This site on RelE, a bacterial addiction module toxin, poses a problem of mixed chemistry. Its largely helical surface puts hydrophobic side chains right beside charged ones, so a binder has to cover the greasy parts without burying a charge that lacks a partner.

Target sequence: MAYYNVIWRTSAERELRRLPREAITNMVALAAALANDPFPRGVTKLAGTEHTWRLRSGDYRLIYSVAGEALVVEIVRVGHRKEVYR

Starting nanobody: QVQLQESGGGLVQPGGSLRLSCAASGLSFSALEWSWYRQAPGKERELVATTFSNVNFIQYADSVKGRFTISRDNAKNTVSLQMNSLKPEDTAVYYCNLIELTRNRLLDYWGQGTQVTVSS

The predicted pose of the binder on its target:
């Protein structure tokens, strides 16, 4: 069973700091789980991309890319649903 | 089954330092998030500092930035809080908090608290 290295883009870390505390904990937990399963139930592929995916928790979204050959998941964006797609 | 044990509290003069420690026992999965909270008499419990195991950032309450440093030792399942330049307003019971990520749930654990008193 493959295990992925989950990394955070510096800009995503900055976005995370602006979220309410409970949302921070939930987003970090979702990201941590991707190491064992980068395509969990509820994931959506972002239109117009080949390697970019979205998970949601309440009003918040986690956007990440998967490099399957390198076994890397990169967290690209995190934020409120109204802001995260810009 | 998970138990948190704080240590390091006590009485100290203004300007002094203390180091709090918290050790977790009985952990079945990895710690996701360690936090220190404090509660002064007549006030609500407030967050002091937080560190995460799987992302490289730390948060501090504005009132303690530059004076307090949180650190963790994942191998020993411990978290510490170095408190420098202590002020009377830092007087409180300090609580260790751990969030464990199981297969698909967050489990929240609290220590019993350790008293910090800053007084002349």
């Amino acid at each position: 069973m493959a295990y992925y290295n989950v990394i955070w883009r510096t800009s995503a870390e900055r976005e995370l700091r602006r979220l309410p505390r409970e949302a921070i904990t939930n987003m970090v937990a979702l990201a941590a789980a991707l190491a064992n399963d980068p395509f969990p139930r509820g994931v959506t592929k972002l239109a117009g991309t080949e390697h970019t995916w979205r998970l949601r928790s309440g009003d918040y979204r986690l956007i990440y890319s998967v490099a399957g050959e390198a076994l890397v998941v990169e967290i690209v964006r995190v934020g409120h649903r109204k802001e995260v797609y810009r | 089954q998970v138990q948190l044990q704080e240590s390091g509290g006590g009485l100290v003069q203004p300007g002094g330092s203390l180091r709090l420690s918290c050790a977790a026992s009985g952990l079945s999965f990895s710690a996701l998030e360690w936090s220190w909270y404090r509660q002064a008499p007549g006030k609500e419990r407030e967050l002091v500092a937080t560190t995460f195991s799987n992302v490289n950032f730390i948060q501090y309450a504005d009132s303690v930035k530059g004076r307090f440093t949180i650190s963790r030792d994942n191998a020993k399942n411990t978290v510490s809080l170095q408190m420098n330049s202590l002020k009377p307003e830092d007087t409180a019971v300090y609580y260790c908090n751990l969030i464990e990520l199981t297969r698909n749930r967050l489990l929240d654990y609290w220590g019993q608290g350790t008293q910090v008193t800053v007084s002349s």

The structures and binding outcomes here are all computed, with nothing measured. Numbering runs sequentially along each chain, without an antibody scheme.

At the start, the binder's CDR2 lays Phe52, Val55 and Phe57 across a patch that includes target Trp8, Leu16, Ile24 and Val28. Binder Glu33, Ser35, Tyr37 and Leu47 surround target Arg21. Each design alters the incumbent, meaning the best sequence so far, and is compared with it.

## Design 1: S35Y

S35Y, in CDR1, makes the modelled interaction far weaker. Ser35 hydrogen bonds to target Arg21, while the tyrosine version has no reliable placement on the target. Tyrosine keeps a hydroxyl but holds it much farther out, on a ring that probably crowds the arginine.

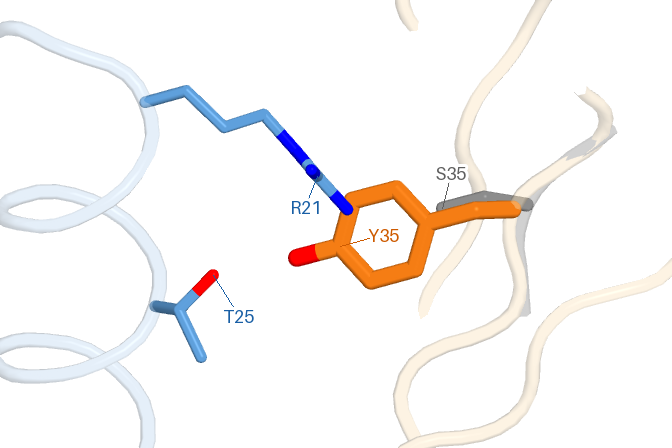
S35Y overlaid on the earlier pose near Arg21 and Thr25, with the old side chain gray, the new one orange and target residues blue. In every panel, a dashed line is a polar contact in that particular model; the description keeps to bonds found in a majority of the models.

## Design 2: S28T, L32G, N104D, D108E

Together, S28T, L32G, N104D and D108E leave the modelled interaction about the same, so the incumbent stays. Of these binder positions, only Leu32 has steady contacts, against target Val28 and Ala29, and glycine gives them up. Binder Leu101 picks up Val28, one of several small shifts that may compensate.

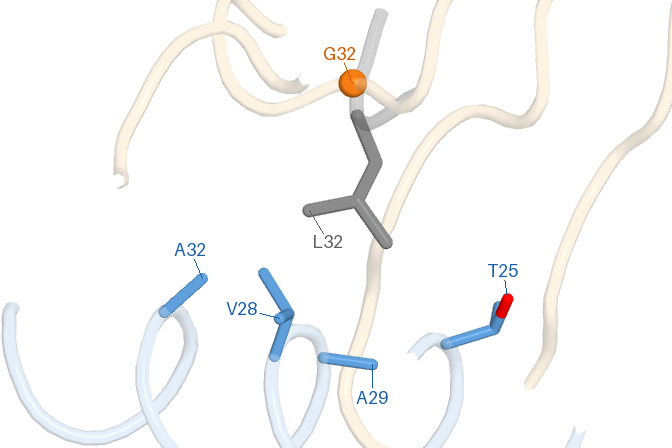
L32G beside target Thr25, Val28, Ala29 and Ala32.

## Design 3: F57W

With F57W the modelled interaction gets weaker. Phe57 in CDR2 rests against target Leu16, Arg17 and Ile24, but with tryptophan the predicted binding mode is uncertain. The larger indole may not fit the same space.

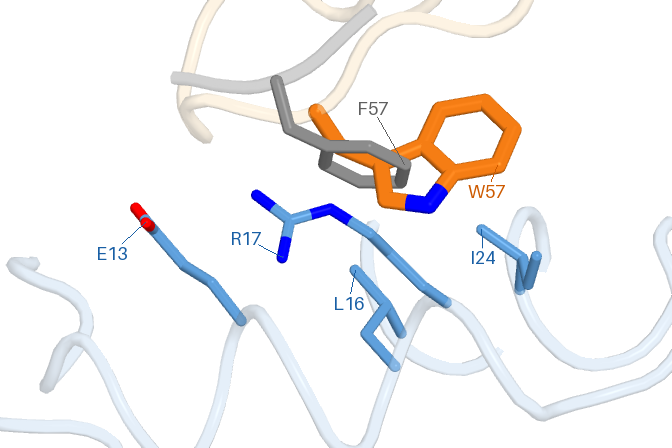
F57W among target Glu13, Leu16, Arg17 and Ile24.

## Design 4: F52K

F52K weakens the modelled interaction severely. Phe52 covers target Ile24, Thr25 and Val28, and the lysine variant finds no convincing pose. The likely cost is losing a broad ring and bringing a charge onto a mostly nonpolar surface.

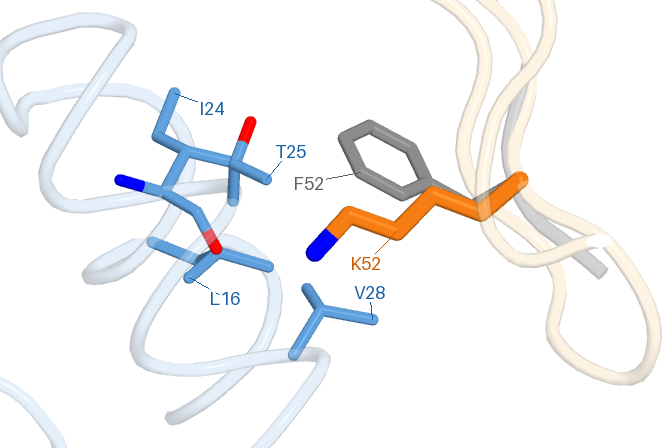
F52K overlaid on the earlier pose, with target Leu16, Ile24, Thr25 and Val28.

## Design 5: F52N

F52N also gives a much weaker modelled interaction, again without a dependable pose. Asparagine is neutral, so charge cannot explain both results. What lysine and asparagine both lack is a large hydrophobic face to lay over target Ile24 and Val28.

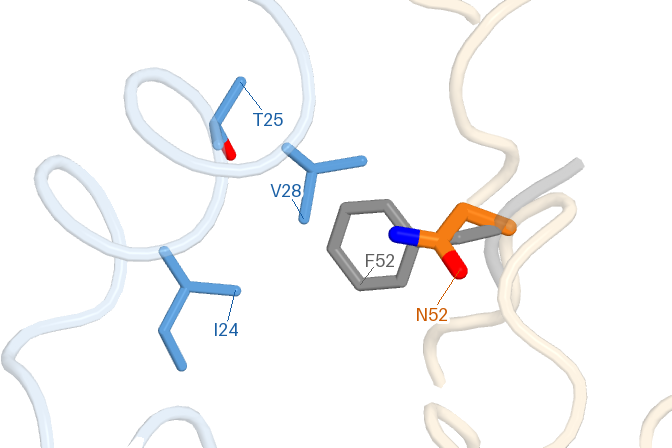
F52N overlaid on the earlier pose, with target Ile24, Thr25 and Val28.

## Design 6: L106E

The change L106E, in CDR3, weakens the modelled interaction. Leu106 leans on target Ala29, and with glutamate the binder's placement becomes doubtful. An alanine methyl offers a carboxylate nothing in return for shedding water, which may explain the loss. The starting sequence is still the incumbent.

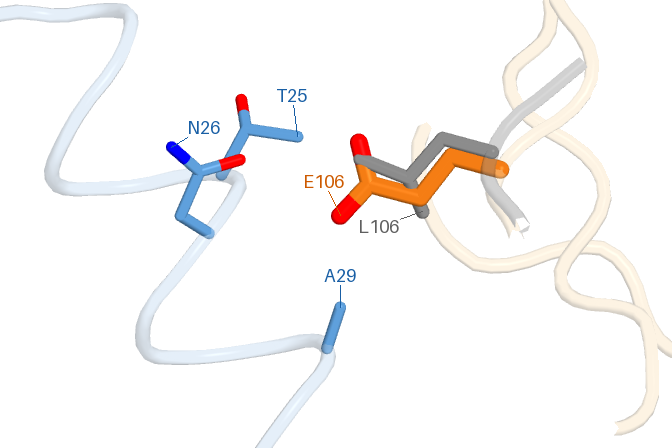
L106E near target Thr25, Asn26 and Ala29.

## Design 7: V55F

V55F makes the modelled interaction stronger and becomes the incumbent. Binder Phe55 touches the same target residues as valine: Trp8, Glu13, Leu16 and Val28. The gain presumably comes from filling the space between them more completely, with an aromatic ring next to the tryptophan.

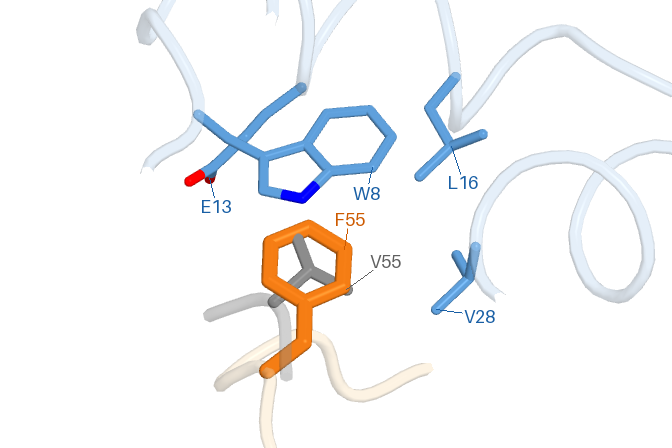
V55F among target Trp8, Glu13, Leu16 and Val28.

## Design 8: F55Y

After F55Y, the modelled interaction is far weaker, so Phe55 stays. Tyrosine gains a hydrogen bond to target Glu13 and still touches Trp8, but loses Leu16 and Val28. Satisfying the hydroxyl seems to draw the ring off the hydrophobic surface, and a new hydrogen bond need not repay lost packing.

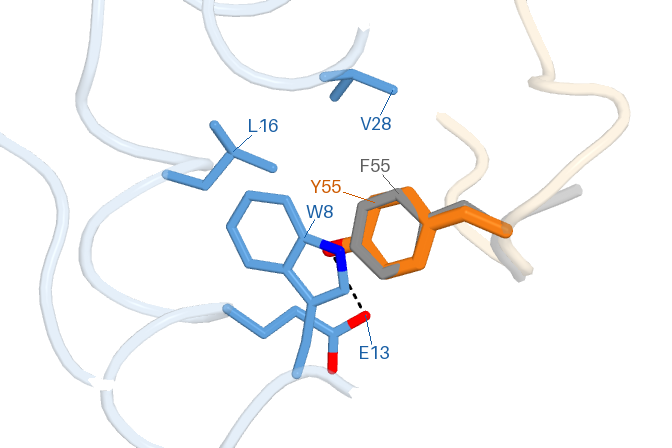
F55Y with target Trp8, Glu13, Leu16 and Val28.

## Design 9: R105G

R105G strengthens the modelled interaction and joins Phe55 in the incumbent. Neither arginine nor glycine at this CDR3 position makes steady contact with the target, so the contacts do not explain it. A freer loop, or less positive charge facing an arginine-rich target, is only a guess.

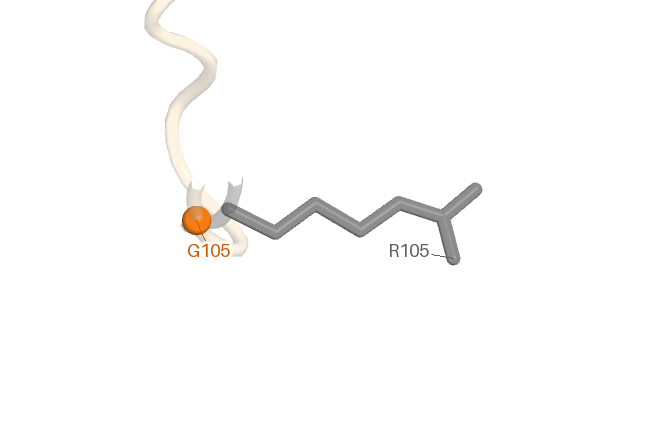
R105G, with no target residue close enough to draw.

## Design 10: E33Y, F52M, F55M, Q59W

Combining E33Y, F52M, F55M and Q59W makes the modelled interaction much weaker, and no trustworthy pose emerges. The set removes Glu33's salt bridge to target Arg21, swaps two packing rings for flexible methionines, and adds bulk where Gln59 only grazes target Arg17 and Ile24. The blame cannot be assigned to any single change.

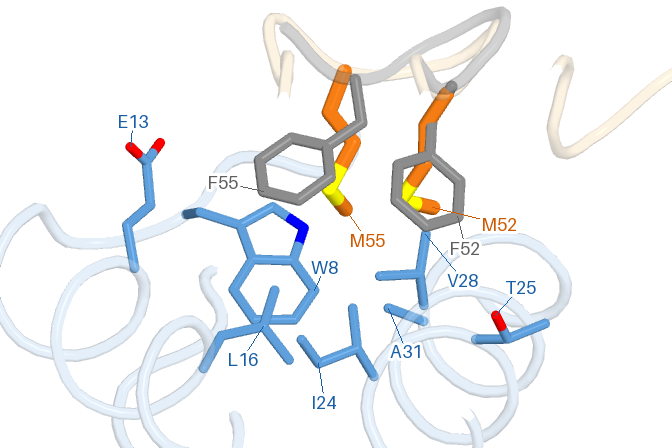
F55M and F52M overlaid on the earlier pose, near target Trp8, Leu16, Ile24 and Val28.

## Design 11: S28K, F29Y, S35T, L107P

With S28K, F29Y, S35T and L107P, the modelled interaction gets stronger, and all four enter the incumbent. Thr35 keeps serine's hydrogen bond to target Arg21, while the other three binder positions have no steady contact before or after. The source of the gain is unresolved, but position 35 evidently accepts a small hydroxyl side chain with an extra methyl.

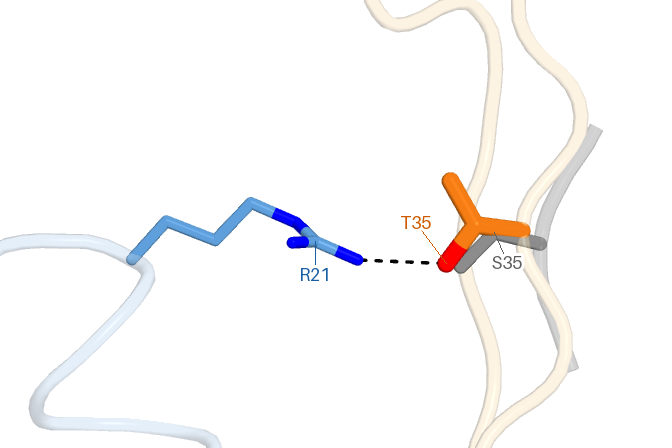
S35T next to target Arg21.

## Design 12: L101M

L101M leaves the modelled interaction essentially unchanged and is not kept. Leu101 in CDR3 touches target Ala29, and methionine reaches target Ala32 and Ala33 as well. Extra contact with these small side chains may be too shallow to offset restraining a flexible methionine.

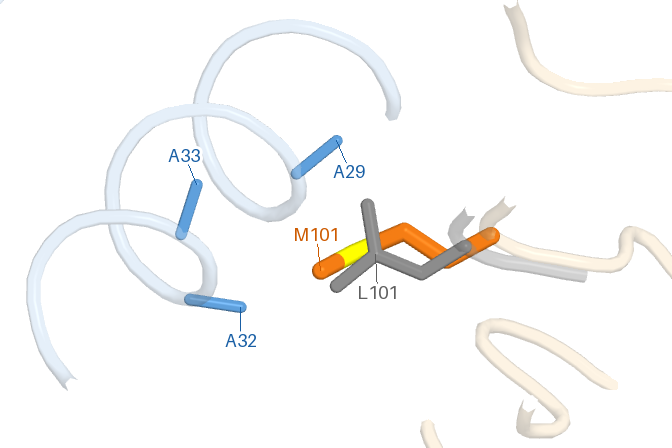
L101M along target Ala29, Ala32 and Ala33.

## Design 13: F55V

Reverting with F55V makes the modelled interaction weaker. Valine holds on to target Trp8, Leu16 and Val28 but here misses Glu13, while binder Leu32 picks up Val28. Phenylalanine is thus preferred in two sequence backgrounds, which supports the idea that it fills this space better.

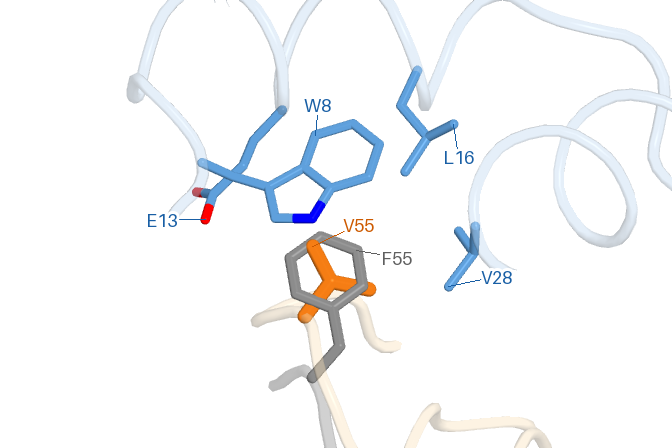
F55V with target Trp8, Glu13, Leu16 and Val28.

## Design 14: L32F, F55I, I58T, L106I

The set L32F, F55I, I58T and L106I weakens the modelled interaction greatly. Phe32 loses leucine's contact with target Ala29, Ile55 retains only Trp8, and Ile106 moves from Ala29 to Thr25 and Asn26. Thr58 keeps the hydrogen bond to target Arg17, which uses the binder's backbone, and binder Arg103 newly touches target Pro40. Lost packing at 55 is a plausible contributor, though it is not isolated here.

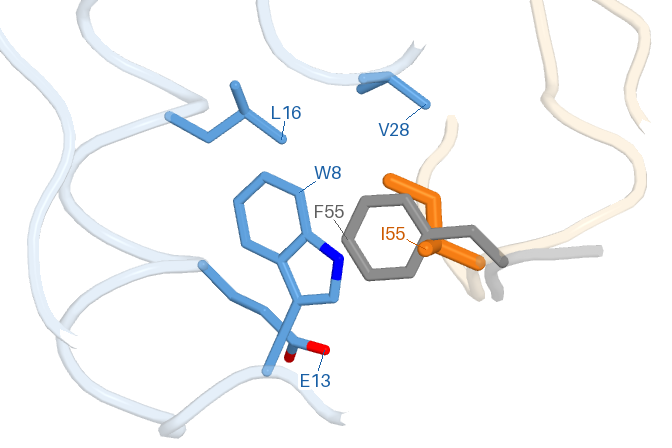
F55I among target Trp8, Glu13, Leu16 and Val28.

## Design 15: F57L

F57L yields a weaker modelled interaction. Leucine still touches target Arg17 but no longer reaches Leu16 or Ile24, and the backbone hydrogen bond to Arg17 passes from binder Ile58 to Asn56. Since tryptophan also does worse, this spot appears to select for phenylalanine's size and shape.

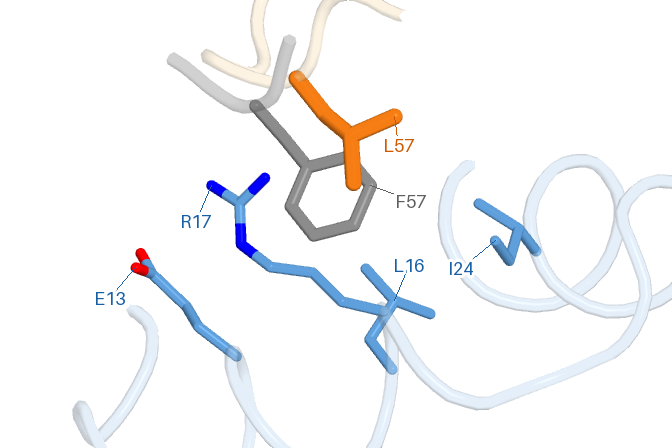
F57L beside target Glu13, Leu16, Arg17 and Ile24.

## Design 16: E33A

The modelled interaction gets weaker with E33A. Glu33 forms a salt bridge with target Arg21 and both hydrogen bonds to and lies against Thr25, and alanine does none of this. Binder Ile99 gains contact with Thr25, but Phe57 loses Ile24. The missing charge pair is the likeliest cause.

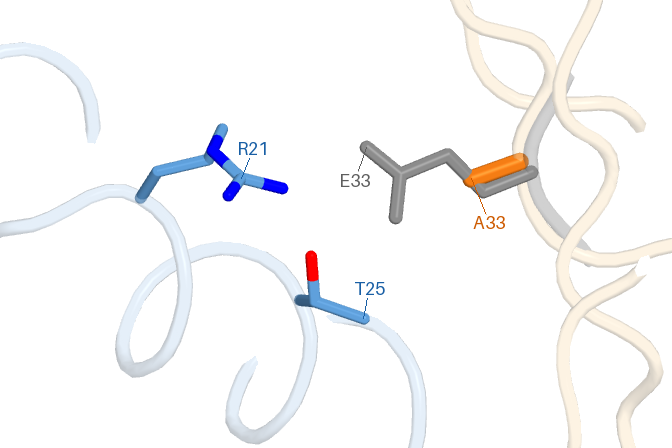
E33A near target Arg21 and Thr25.

## Design 17: E33F

E33F leaves the modelled interaction far weaker, with no credible pose. Like alanine, phenylalanine cannot replace the polar bonds to target Arg21 and Thr25. It probably also crowds them, which would explain the larger loss.

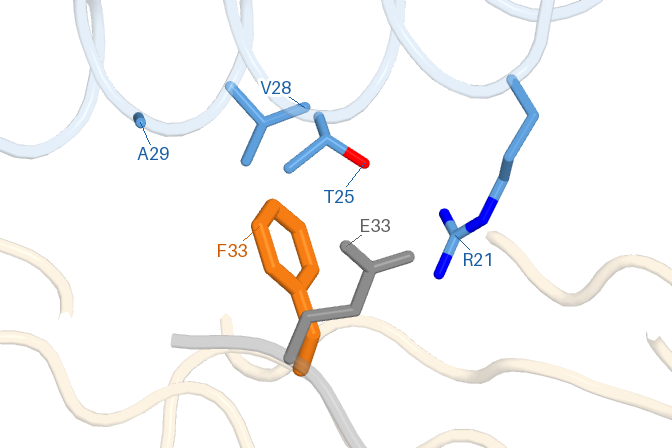
E33F with target Arg21, Thr25, Val28 and Ala29.

## What this target wants

The best sequence is design 11, which carries S28K, F29Y, S35T, V55F, R105G and L107P. Its modelled interaction is far stronger than the starting one, and its interface is predicted with confidence.

Final sequence: QVQLQESGGGLVQPGGSLRLSCAASGLKYSALEWTWYRQAPGKERELVATTFSNFNFIQYADSVKGRFTISRDNAKNTVSLQMNSLKPEDTAVYYCNLIELTRNGLPDYWGQGTQVTVSS

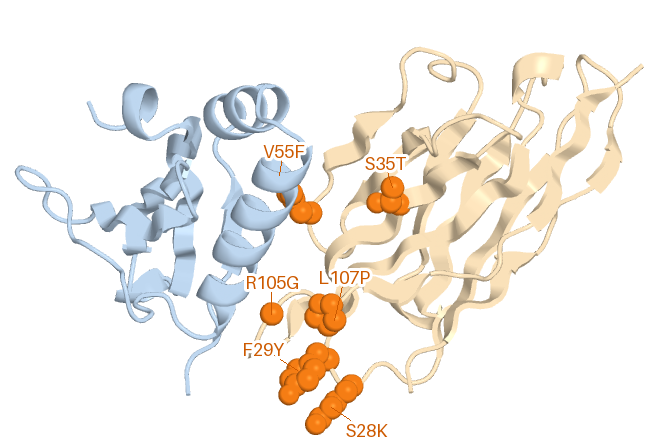
The final complex, with the target pale blue, the binder pale orange and side chains that differ from the start as orange spheres.

The predictions favor phenylalanine at binder positions 52, 55 and 57, covering target Trp8, Leu16, Ile24 and Val28. Shape seems to matter as well as hydrophobicity. They disfavor lysine or asparagine at 52, valine or tyrosine at 55, and leucine or tryptophan at 57.

Around target Arg21, they favor glutamate at binder position 33 and a small hydroxyl side chain at 35, with aromatic rings avoided at both. Binder Tyr37 and Thr50 also hydrogen bond to this arginine, Leu47 lies against it, and the Ile58 backbone holds target Arg17.

At target Ala29, leucine at binder position 106 is favored over glutamate, while positions 32 and 101 look more forgiving. Glycine at 105 helps without steady contact. Above all, the predictions favor keeping the three rings snugly packed and Arg21 paired with an acid, and not trading either for extra bulk or a new hydrogen bond.